The target is a SnoaL-like domain-containing protein from Nocardioides.

Target sequence: MERAAYETAVVEYDAFIKRSDAFYAAGETTVEAKRFFQRYAVDWSIAWGNLAQVANNGITVGGTTRTVWTKPRSIKLGADLGDVIVVRRCLDESGRVIKQNGKTVDQPQFDEPHVYTIRLEKRPEEDRWRSGIAEQGQTC

Starting nanobody binder, numbered sequentially rather than by an antibody scheme: QVQLQESGGGLVQAGGSLRLSCAASGSISGFNSMTWYRQAPGKQREWVATMLRSGDTEYASSVEGRFTLSRDNAKNTVYLQMNSLKPEDTAVYYCNLRLSGYGYWGQGTQVTVSS

Backbone model:
Amino acid sequence: MERAAYETAVVEYDAFIKRSDAFYAAGETTVEAKRFFQRYAVDWSIAWGNLAQVANNGITVGGTTRTVWTKPRSIKLGADLGDVIVVRRCLDESGRVIKQNGKTVDQPQFDEPHVYTIRLEKRPEEDRWRSGIAEQGQTC
Amino acid sequence: QVQLQESGGGLVQAGGSLRLSCAASGSISGFNSMTWYRQAPGKQREWVATMLRSGDTEYASSVEGRFTLSRDNAKNTVYLQMNSLKPEDTAVYYCNLRLSGYGYWGQGTQVTVSS
Repeated sequence: MERAAYETAVVEYDAFIKRSDAFYAAGETTVEAKRFFQRYAVDWSIAWGNLAQVANNGITVGGTTRTVWTKPRSIKLGADLGDVIVVRRCLDESGRVIKQNGKTVDQPQFDEPHVYTIRLEKRPEEDRWRSGIAEQGQTC
Repeated sequence: QVQLQESGGGLVQAGGSLRLSCAASGSISGFNSMTWYRQAPGKQREWVATMLRSGDTEYASSVEGRFTLSRDNAKNTVYLQMNSLKPEDTAVYYCNLRLSGYGYWGQGTQVTVSS
């Protein structure tokens, strides 16, 4: 059922983001982080590469976020290549703390909440949802 | 390290047009999205438009129908075509390139629309 699939995918996305945020807060590239993205990301080489680029430039992304709302944009189940759910999320990121080489840096794109578009995939014969990169759009 | 360069700003009469460019260089594989913001004197930075990786576009209601995003992937450049410009469009326009939880910013380009 579409509602049950959506709810499961969002729960798994929340778990994915919690773990991904922890890697960004630590600012280090480990074998564990790479294996995590390989298993749980839609395009793992991009997700891993983004962490590596941020970490290799001495950047950490810590602090807190607040979900204002989450809504489905599309739910497409039973395709040959698996299930796809696209999610929209209004996220308040004003609580993020970004540092470069230990010094706080200003990131004005976090001053207002924005809608993020996220693609979630459950591939054939996999028992889990994979998370796409959240893409920042309009304010909300 | 990623570097962004805006260009195309200037002085234009109300009703006129300008095309802004945001050229990205450096290690830029894996772009999430590219976004234009603007900031008028004494005001907060305002979201204008976003091009998602898919090529889909989103616009602030104040500019929808007048502004159009396009991309030249070979040049790693996003363009903002601004038509039917109004004095309230006067601002410094910034491009922002998003990598997950971090954003790279350009230096900005001034757009001034005279009445």

Every structure here is a prediction, and every effect on binding is computed from those models rather than measured.

## Variant 1: Leu52Phe

The starting binder is the first template, and its CDR2 residue Leu52 rests against target Glu135. Is Leu52Phe positive, negative or null for predicted affinity?

Positive, most likely. Phe52 keeps that contact and extends along the target strand to Gln136 and Gly137. A broad, flat ring probably covers the exposed backbone around a glycine better than leucine can. This variant becomes the template.

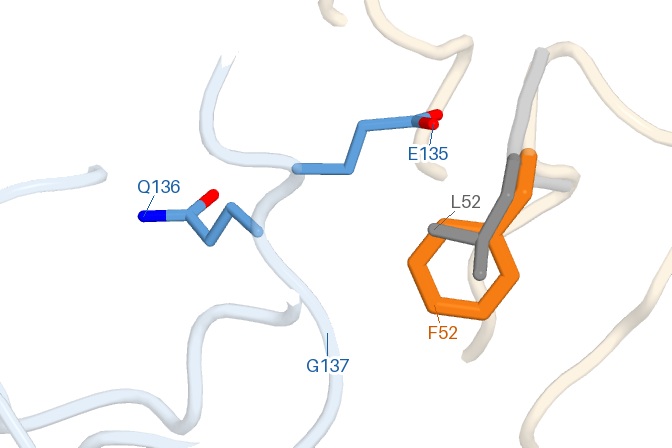
Leu52Phe beside target Glu135, Gln136 and Gly137, with the old side chain gray, the new one orange and target residues blue. Each close-up shows one of several predicted models, with close polar atoms joined by dashes; the text follows the consensus of the predictions, so the two can differ.

## Variant 2: Tyr104Trp

Binder Tyr104, in CDR3, grazes Gln53 and Asn57 on a target helix. What does Tyr104Trp do to predicted affinity?

It lowers it, so tyrosine stays. Trp104 reaches target Ile59, but the bulkier ring may sit poorly beside the polar helix residues. A new hydrophobic contact does not guarantee a better interface.

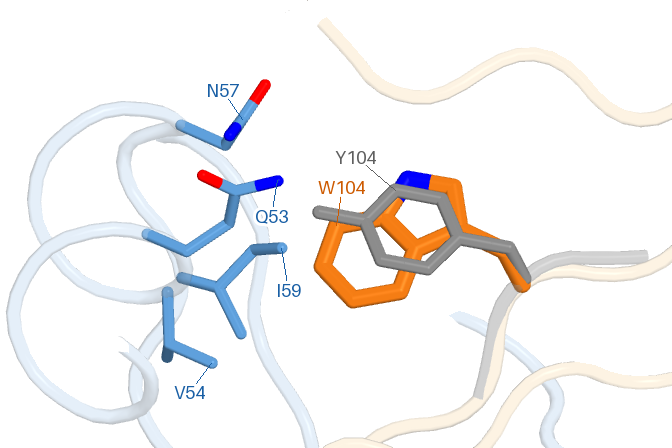
Tyr104Trp with target Gln53, Val54, Asn57 and Ile59.

## Variant 3: Tyr102Pro/Tyr104Leu

In CDR3, binder Tyr102 lies against target Ile59, Ile98 and Gln107, while binder Tyr104 skims target Gln53 and Asn57. Is the nanobody expected to bind better with Tyr102Pro/Tyr104Leu?

No, far worse, and neither mutation is kept. Pro102 meets target Val54 and makes a backbone hydrogen bond to Gln109, but gives up the tyrosine's partners. Leu104 only brushes target Gln53. Losing the ring over the isoleucines is a plausible cost, though the two mutations are not separated here.

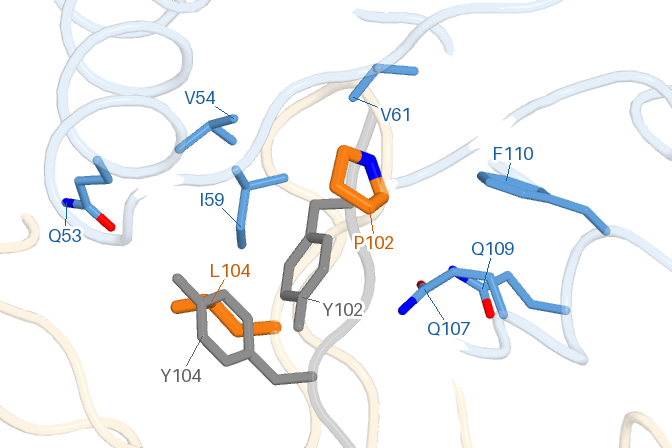
Tyr102Pro/Tyr104Leu with target Gln53, Val54, Ile59, Gln107 and Gln109.

## Variant 4: Ser33Gly

Binder Ser33, in CDR1, lightly touches target Glu135 and Gln136. Can Ser33Gly be regarded as beneficial for modelled engagement of the target?

No, it is detrimental, and serine stays. Gly33 has no lasting contact with the target. Added loop flexibility could matter, but so faint a lost contact hardly explains the result.

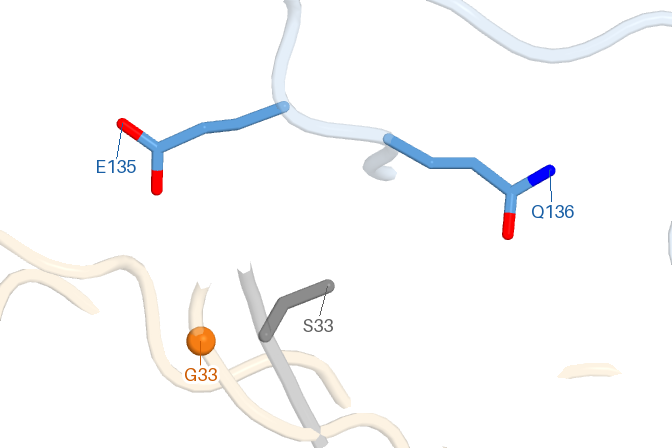
Ser33Gly with target Glu135 and Gln136.

## Variant 5: Gly103Asn

Binder Gly103, in CDR3, hydrogen-bonds through its backbone to target Gln107. Does Gly103Asn rate as positive, negative or null for computed affinity?

Null, most likely. Asn103 preserves the backbone bond and adds a hydrogen bond to target Gln109. Among other shifts, binder Trp105 loses its own bond to that glutamine, so the changes may simply cancel. The template keeps glycine.

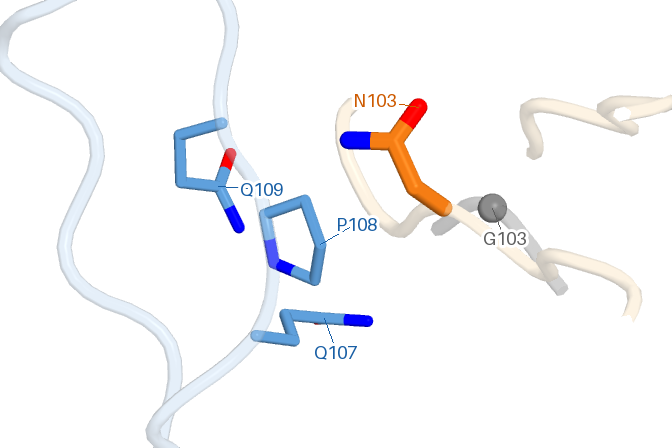
Gly103Asn with target Gln107, Pro108 and Gln109.

## Variant 6: Gly30Leu/Glu58Met

Binder Gly30, in CDR1, just reaches target Ile46 and Asn50. Binder Glu58, in CDR2, forms a salt bridge with target Arg88 and a hydrogen bond to the backbone of Gln138. How does Gly30Leu/Glu58Met change predicted affinity?

It lowers it sharply, and the template stands. The variant cannot be placed reliably on the target, so its contacts are unknown. Methionine cannot reproduce the charge pairing and leucine may crowd the target helix; either or both could be responsible.

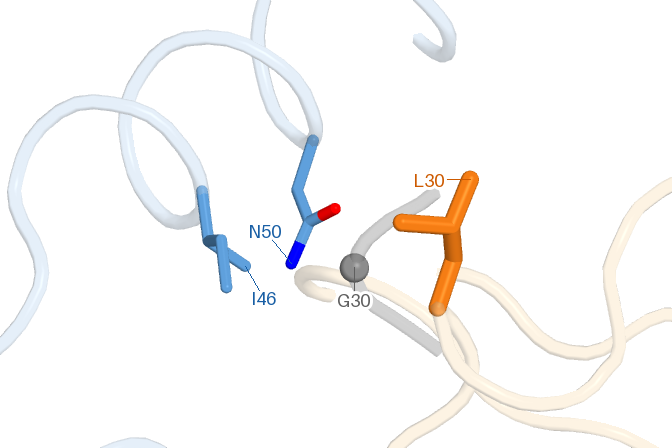
Gly30Leu near target Ile46 and Asn50, with the variant laid onto the template's pose.

## Variant 7: Ser29Gln/Gly103Val

Binder Ser29, in CDR1, grazes target Asn50 and Gln53, and the backbone of binder Gly103 bonds to target Gln107. Does the modelled nanobody bind better with Ser29Gln/Gly103Val?

No, much worse, so both are dropped. Gln29 finds no stable partner, and Val103 loses the backbone bond. Farther away, binder Tyr37 leaves target Gln109 and binder Glu58 loses its bond to target Gln138. Valine, which branches close to the backbone, may distort CDR3 and shift the binder, although Gln29 could contribute.

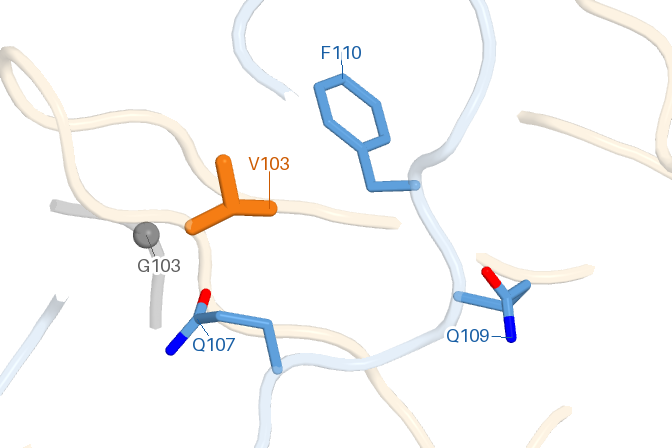
Gly103Val with target Gln107, Gln109 and Phe110.

## Variant 8: Thr50Ser

Binder Thr50, in CDR2, makes marginal contact with target Gln136 and Gly137. Can Thr50Ser be counted as a benefit to predicted binding?

No, it is inconsequential. Ser50 hydrogen-bonds to the backbone of target Gln136, while binder Tyr37 loses its bond to target His114. This looks like an even trade, and threonine stays.

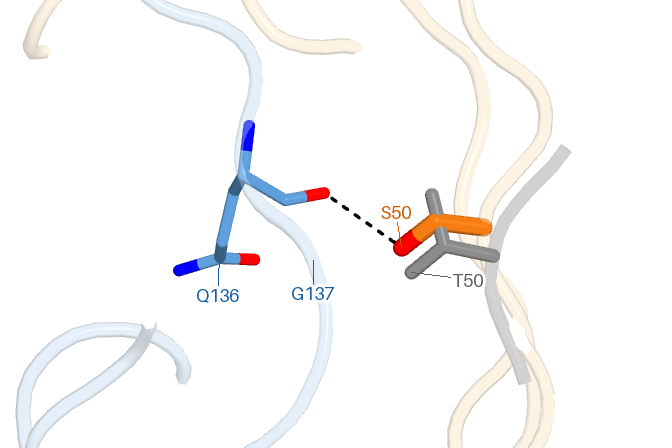
Thr50Ser with target Gln136 and Gly137.

## Variant 9: Asn96Lys

Binder Asn96, at the base of CDR3, brushes target Gln109. Is the expected effect of Asn96Lys on affinity positive, negative or null?

Negative, most likely, so asparagine stays. Lys96 only skims target Gln136 and finds no acidic partner on the target. Binder Arg98 gains a salt bridge with target Glu93, but binder Tyr37 leaves target Gln109 and binder Arg53 loses its backbone bond to target Glu135. Accommodating a long, charged side chain probably unsettles the surrounding interface.

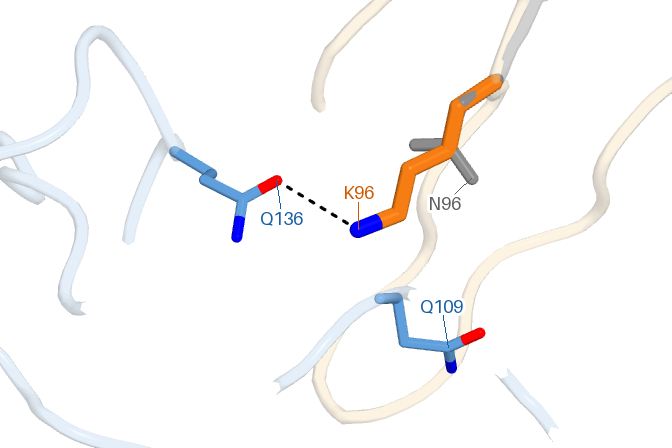
Asn96Lys with target Gln109 and Gln136.

## Variant 10: Ser29Ala/Gly101Tyr

Binder Ser29 lightly meets target Asn50 and Gln53, while Gly101 in CDR3 scarcely reaches target Tyr24, Val61 and Phe110. What does Ser29Ala/Gly101Tyr do to computed affinity?

It raises it, and both mutations enter the template. Ala29 has no persistent target contact. Tyr101 nestles against target Tyr24, Val61 and Arg96, hydrogen-bonds to Asp21, and bonds through its backbone to Gln109. Tyrosine seems suited to this hollow, offering a ring for its walls and a hydroxyl for its acid. That makes it the likelier contributor, though neither mutation is tested alone.

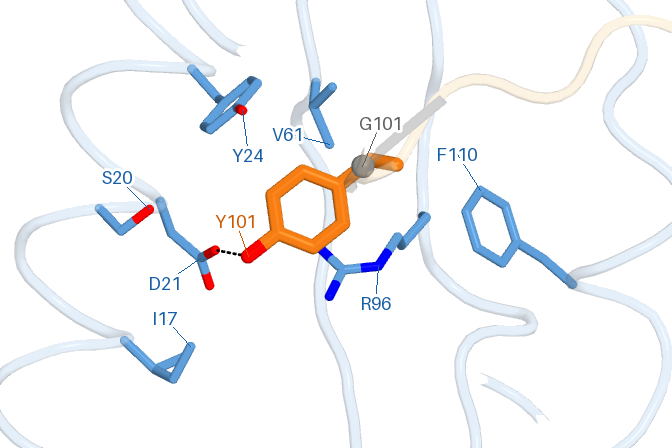
Gly101Tyr with target Asp21, Tyr24, Val61, Arg96 and Phe110.

## Variant 11: Gly103Arg

Binder Gly103 still makes its backbone hydrogen bond to target Gln107. Is binding predicted to be better with Gly103Arg?

No, far worse, and glycine stays. No trustworthy arrangement of the complex emerges, so there are no contacts to interpret. Since asparagine is tolerated here on an earlier template, arginine's length or charge may be more than the site can accept.

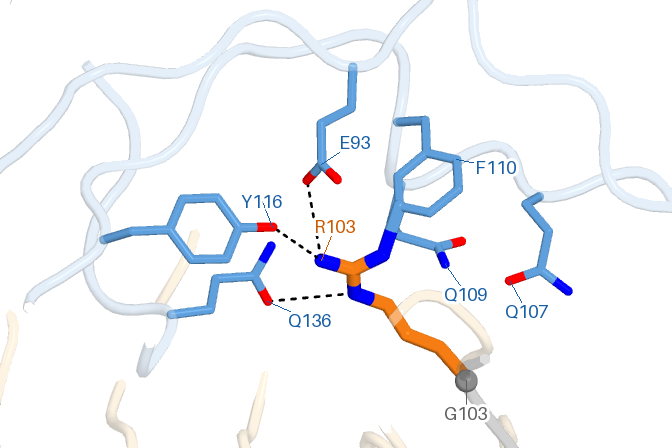
Gly103Arg with target Glu93, Gln107, Gln109, Phe110, Tyr116 and Gln136.

## Variant 12: Tyr102Glu

Binder Tyr102 covers target Ile59, Ile98 and Gln107. Can Tyr102Glu be considered beneficial for predicted engagement?

No, it is detrimental, and tyrosine stays. Of those partners, Glu102 retains only Ile59, and binder Tyr37 also loses contacts with target Gln109, His114 and Gln136. A carboxylate is costly to strip of water, and probably makes a poor replacement for a ring on this largely hydrophobic patch.

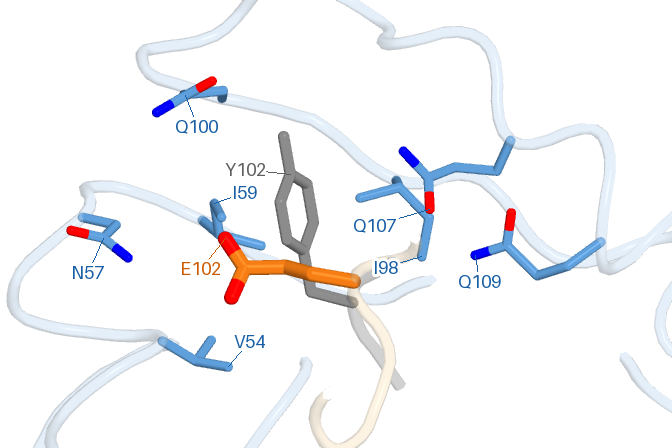
Tyr102Glu with target Val54, Ile59, Ile98 and Gln107.

## Variant 13: Gly103Thr

Binder Gly103 holds target Gln107 by its backbone alone. Should Gly103Thr be rated positive, negative or null for modelled affinity?

Strongly negative, most likely, so the template is unchanged. Thr103 touches and hydrogen-bonds to target Gln109, but the backbone bond to Gln107 disappears. Binder framework residues Tyr37 and Arg45 also come away from target Gln109 and Pro108. Threonine and valine both lose the backbone bond whereas asparagine keeps it, which suggests that branching at the beta carbon disturbs the loop here.

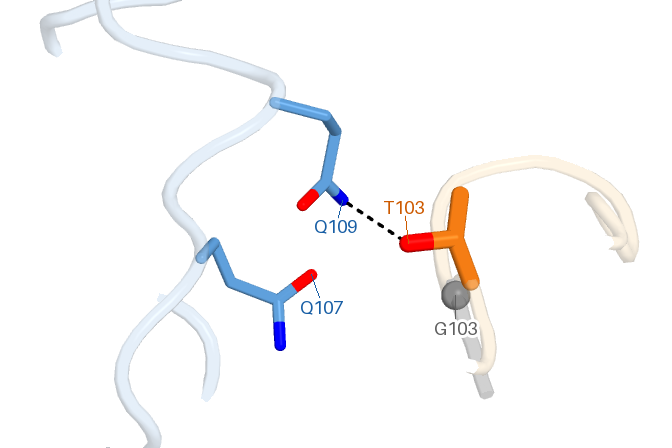
Gly103Thr with target Gln107 and Gln109.

## Variant 14: Ser33Gly

In the present template, which carries Ala29 and Tyr101, binder Ser33 has no consistent target contact. What does Ser33Gly do to predicted affinity in this setting?

It leaves it about unchanged, and serine is retained. Gly33 faintly touches target Glu135. The same mutation is harmful in variant 4, where serine has light contacts to lose, so its effect apparently depends on the rest of the binder.

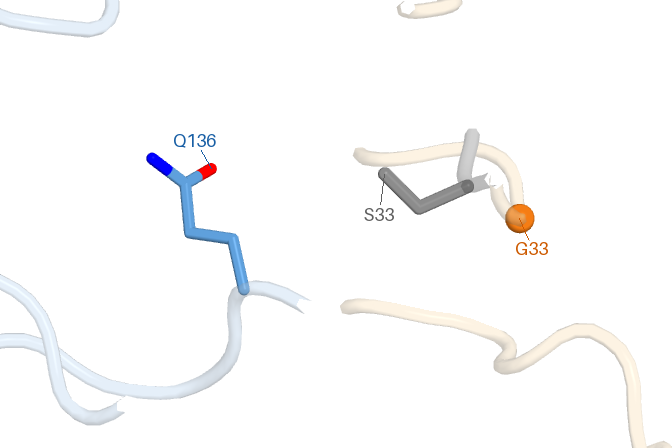
Ser33Gly with target Gln136.

## Variant 15: Ala29Phe

Binder Ala29, in CDR1, has no regular partner on the target. Is the nanobody predicted to bind better with Ala29Phe?

Yes, better, and this variant becomes the template. Phe29 lies against Ile46 and Gly49 on a target helix, where the glycine probably leaves room for a ring that reaches farther than alanine. Other shifts may matter too: binder Arg53 gains a salt bridge with target Asp43, while binder Tyr37 parts from target His114.

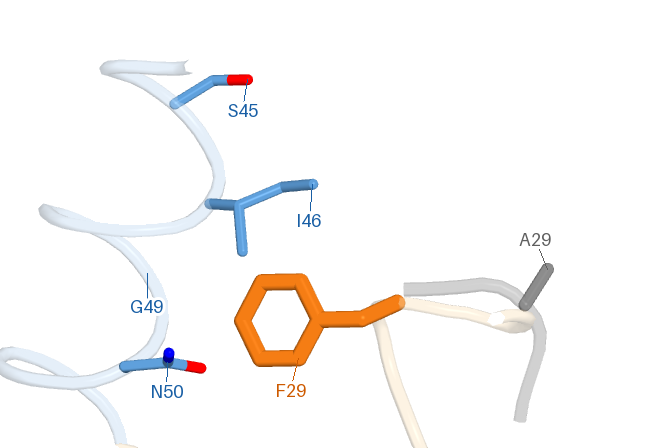
Ala29Phe with target Ser45, Ile46, Gly49 and Asn50, the old binder laid onto the new pose.

## Variant 16: Gly26Arg

Binder Gly26, in CDR1, makes no sustained contact with the target. Can Gly26Arg be regarded as helpful to computed binding?

No, it is inconsequential and is not adopted. Arg26 merely grazes target Gln53, probably remaining mostly in solvent. A few contacts lapse elsewhere, including the salt bridge from binder Arg53 to target Asp43, without an evident net cost.

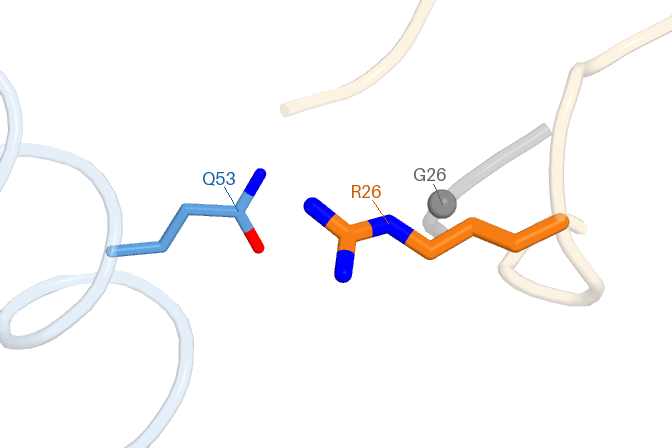
Gly26Arg with target Gln53.

## Variant 17: Phe52His/Gly103Asn

Binder Phe52 rests on target Glu135 and Gly137, and binder Gly103 has its backbone bond to target Gln107. Is Phe52His/Gly103Asn positive, negative or null for predicted affinity?

Strongly negative, most likely, and neither mutation is kept. His52 hydrogen-bonds to target Glu135 but no longer covers Gly137. Asn103 keeps the backbone bond and adds hydrogen bonds to target Gln107 and Gln109. Meanwhile binder Arg45 and Trp47 lose their contacts with target Pro108 and His114, respectively. The new polar bonds apparently fail to repay the lost packing. Asparagine's neutrality in variant 5 casts suspicion on histidine, but the template has changed and the mutations may interact.

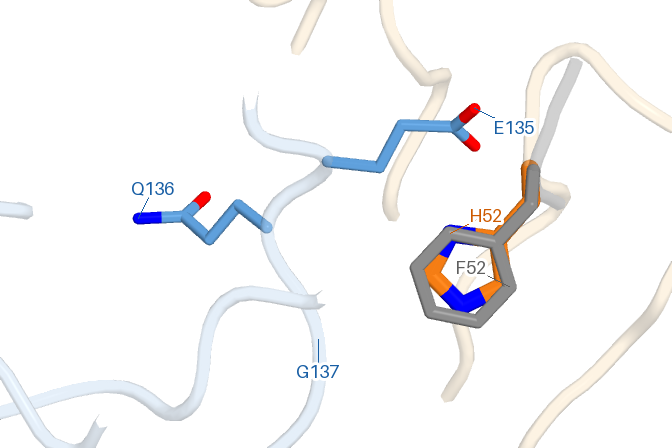
Phe52His with target Glu135, Gln136 and Gly137.

## Variant 18: Tyr102Asn

Binder Tyr102 now sits against target Val54, Ile59, Ile98 and Gln107. What does Tyr102Asn do to expected affinity?

It lowers it greatly, so tyrosine stays. Asn102 holds only target Ile59, and binder Thr50 and Arg53 lose hydrogen bonds to target Gln136 and Glu135. As with proline and glutamate, a smaller side chain seems unable to span this patch.

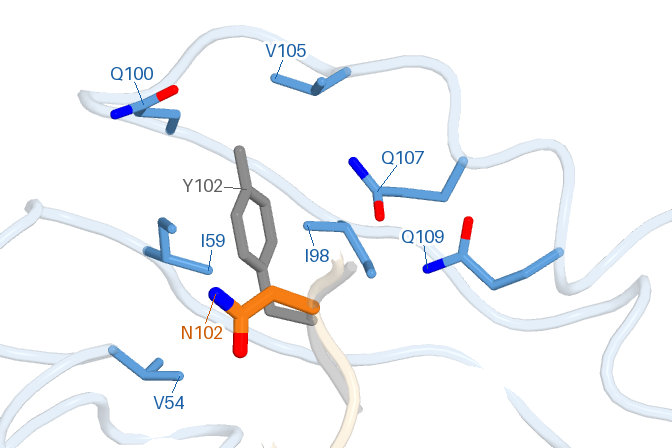
Tyr102Asn with target Val54, Ile59, Ile98 and Gln107.

## What the target wants

The best design is variant 15, which carries Ser29Phe/Leu52Phe/Gly101Tyr relative to the start. Its interface is modelled with confidence, and it is predicted to bind far better than the starting nanobody.

Final sequence: QVQLQESGGGLVQAGGSLRLSCAASGSIFGFNSMTWYRQAPGKQREWVATMFRSGDTEYASSVEGRFTLSRDNAKNTVYLQMNSLKPEDTAVYYCNLRLSYYGYWGQGTQVTVSS

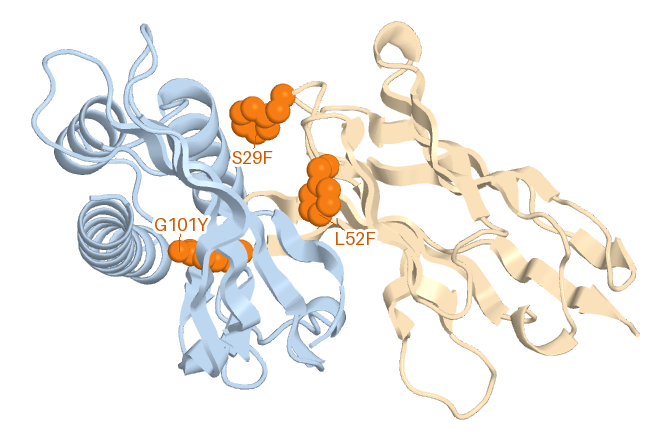
The whole final complex, with the target pale blue, the binder pale orange and the side chains of Ser29Phe/Leu52Phe/Gly101Tyr as orange spheres.

The predictions favor aromatic side chains where the target offers a surface to match. These are phenylalanine at binder position 29, against target Ile46 and Gly49; phenylalanine at 52, over target Glu135 and Gly137; and tyrosine at 102, across target Val54, Ile59 and Ile98. Tyrosine at 101 also appears to suit the hollow by target Asp21, Tyr24 and Val61, though its evidence comes from a paired mutation.

Around these rings, the favored model pairs binder Glu58 with target Arg88 and binder Arg53 with target Asp43 and Glu135. Binder Arg98 hydrogen-bonds to target Tyr116, and the backbone of binder Gly103 to target Gln107. The framework contributes as well, with Tyr37, Arg45 and Trp105 around target Pro108 and Gln109, and Trp47 on target His114, Gly137 and Gln138.

In the binder, the predictions disfavor smaller polar or charged residues at 102, beta-branched residues or arginine at 103, lysine at 96 and tryptophan at 104. Replacing Glu58 or Phe52 looks risky, although each is tested only alongside another mutation. Overall, they favor well-fitted rings that preserve the surrounding contacts over extra hydrogen bonds gained at those contacts' expense.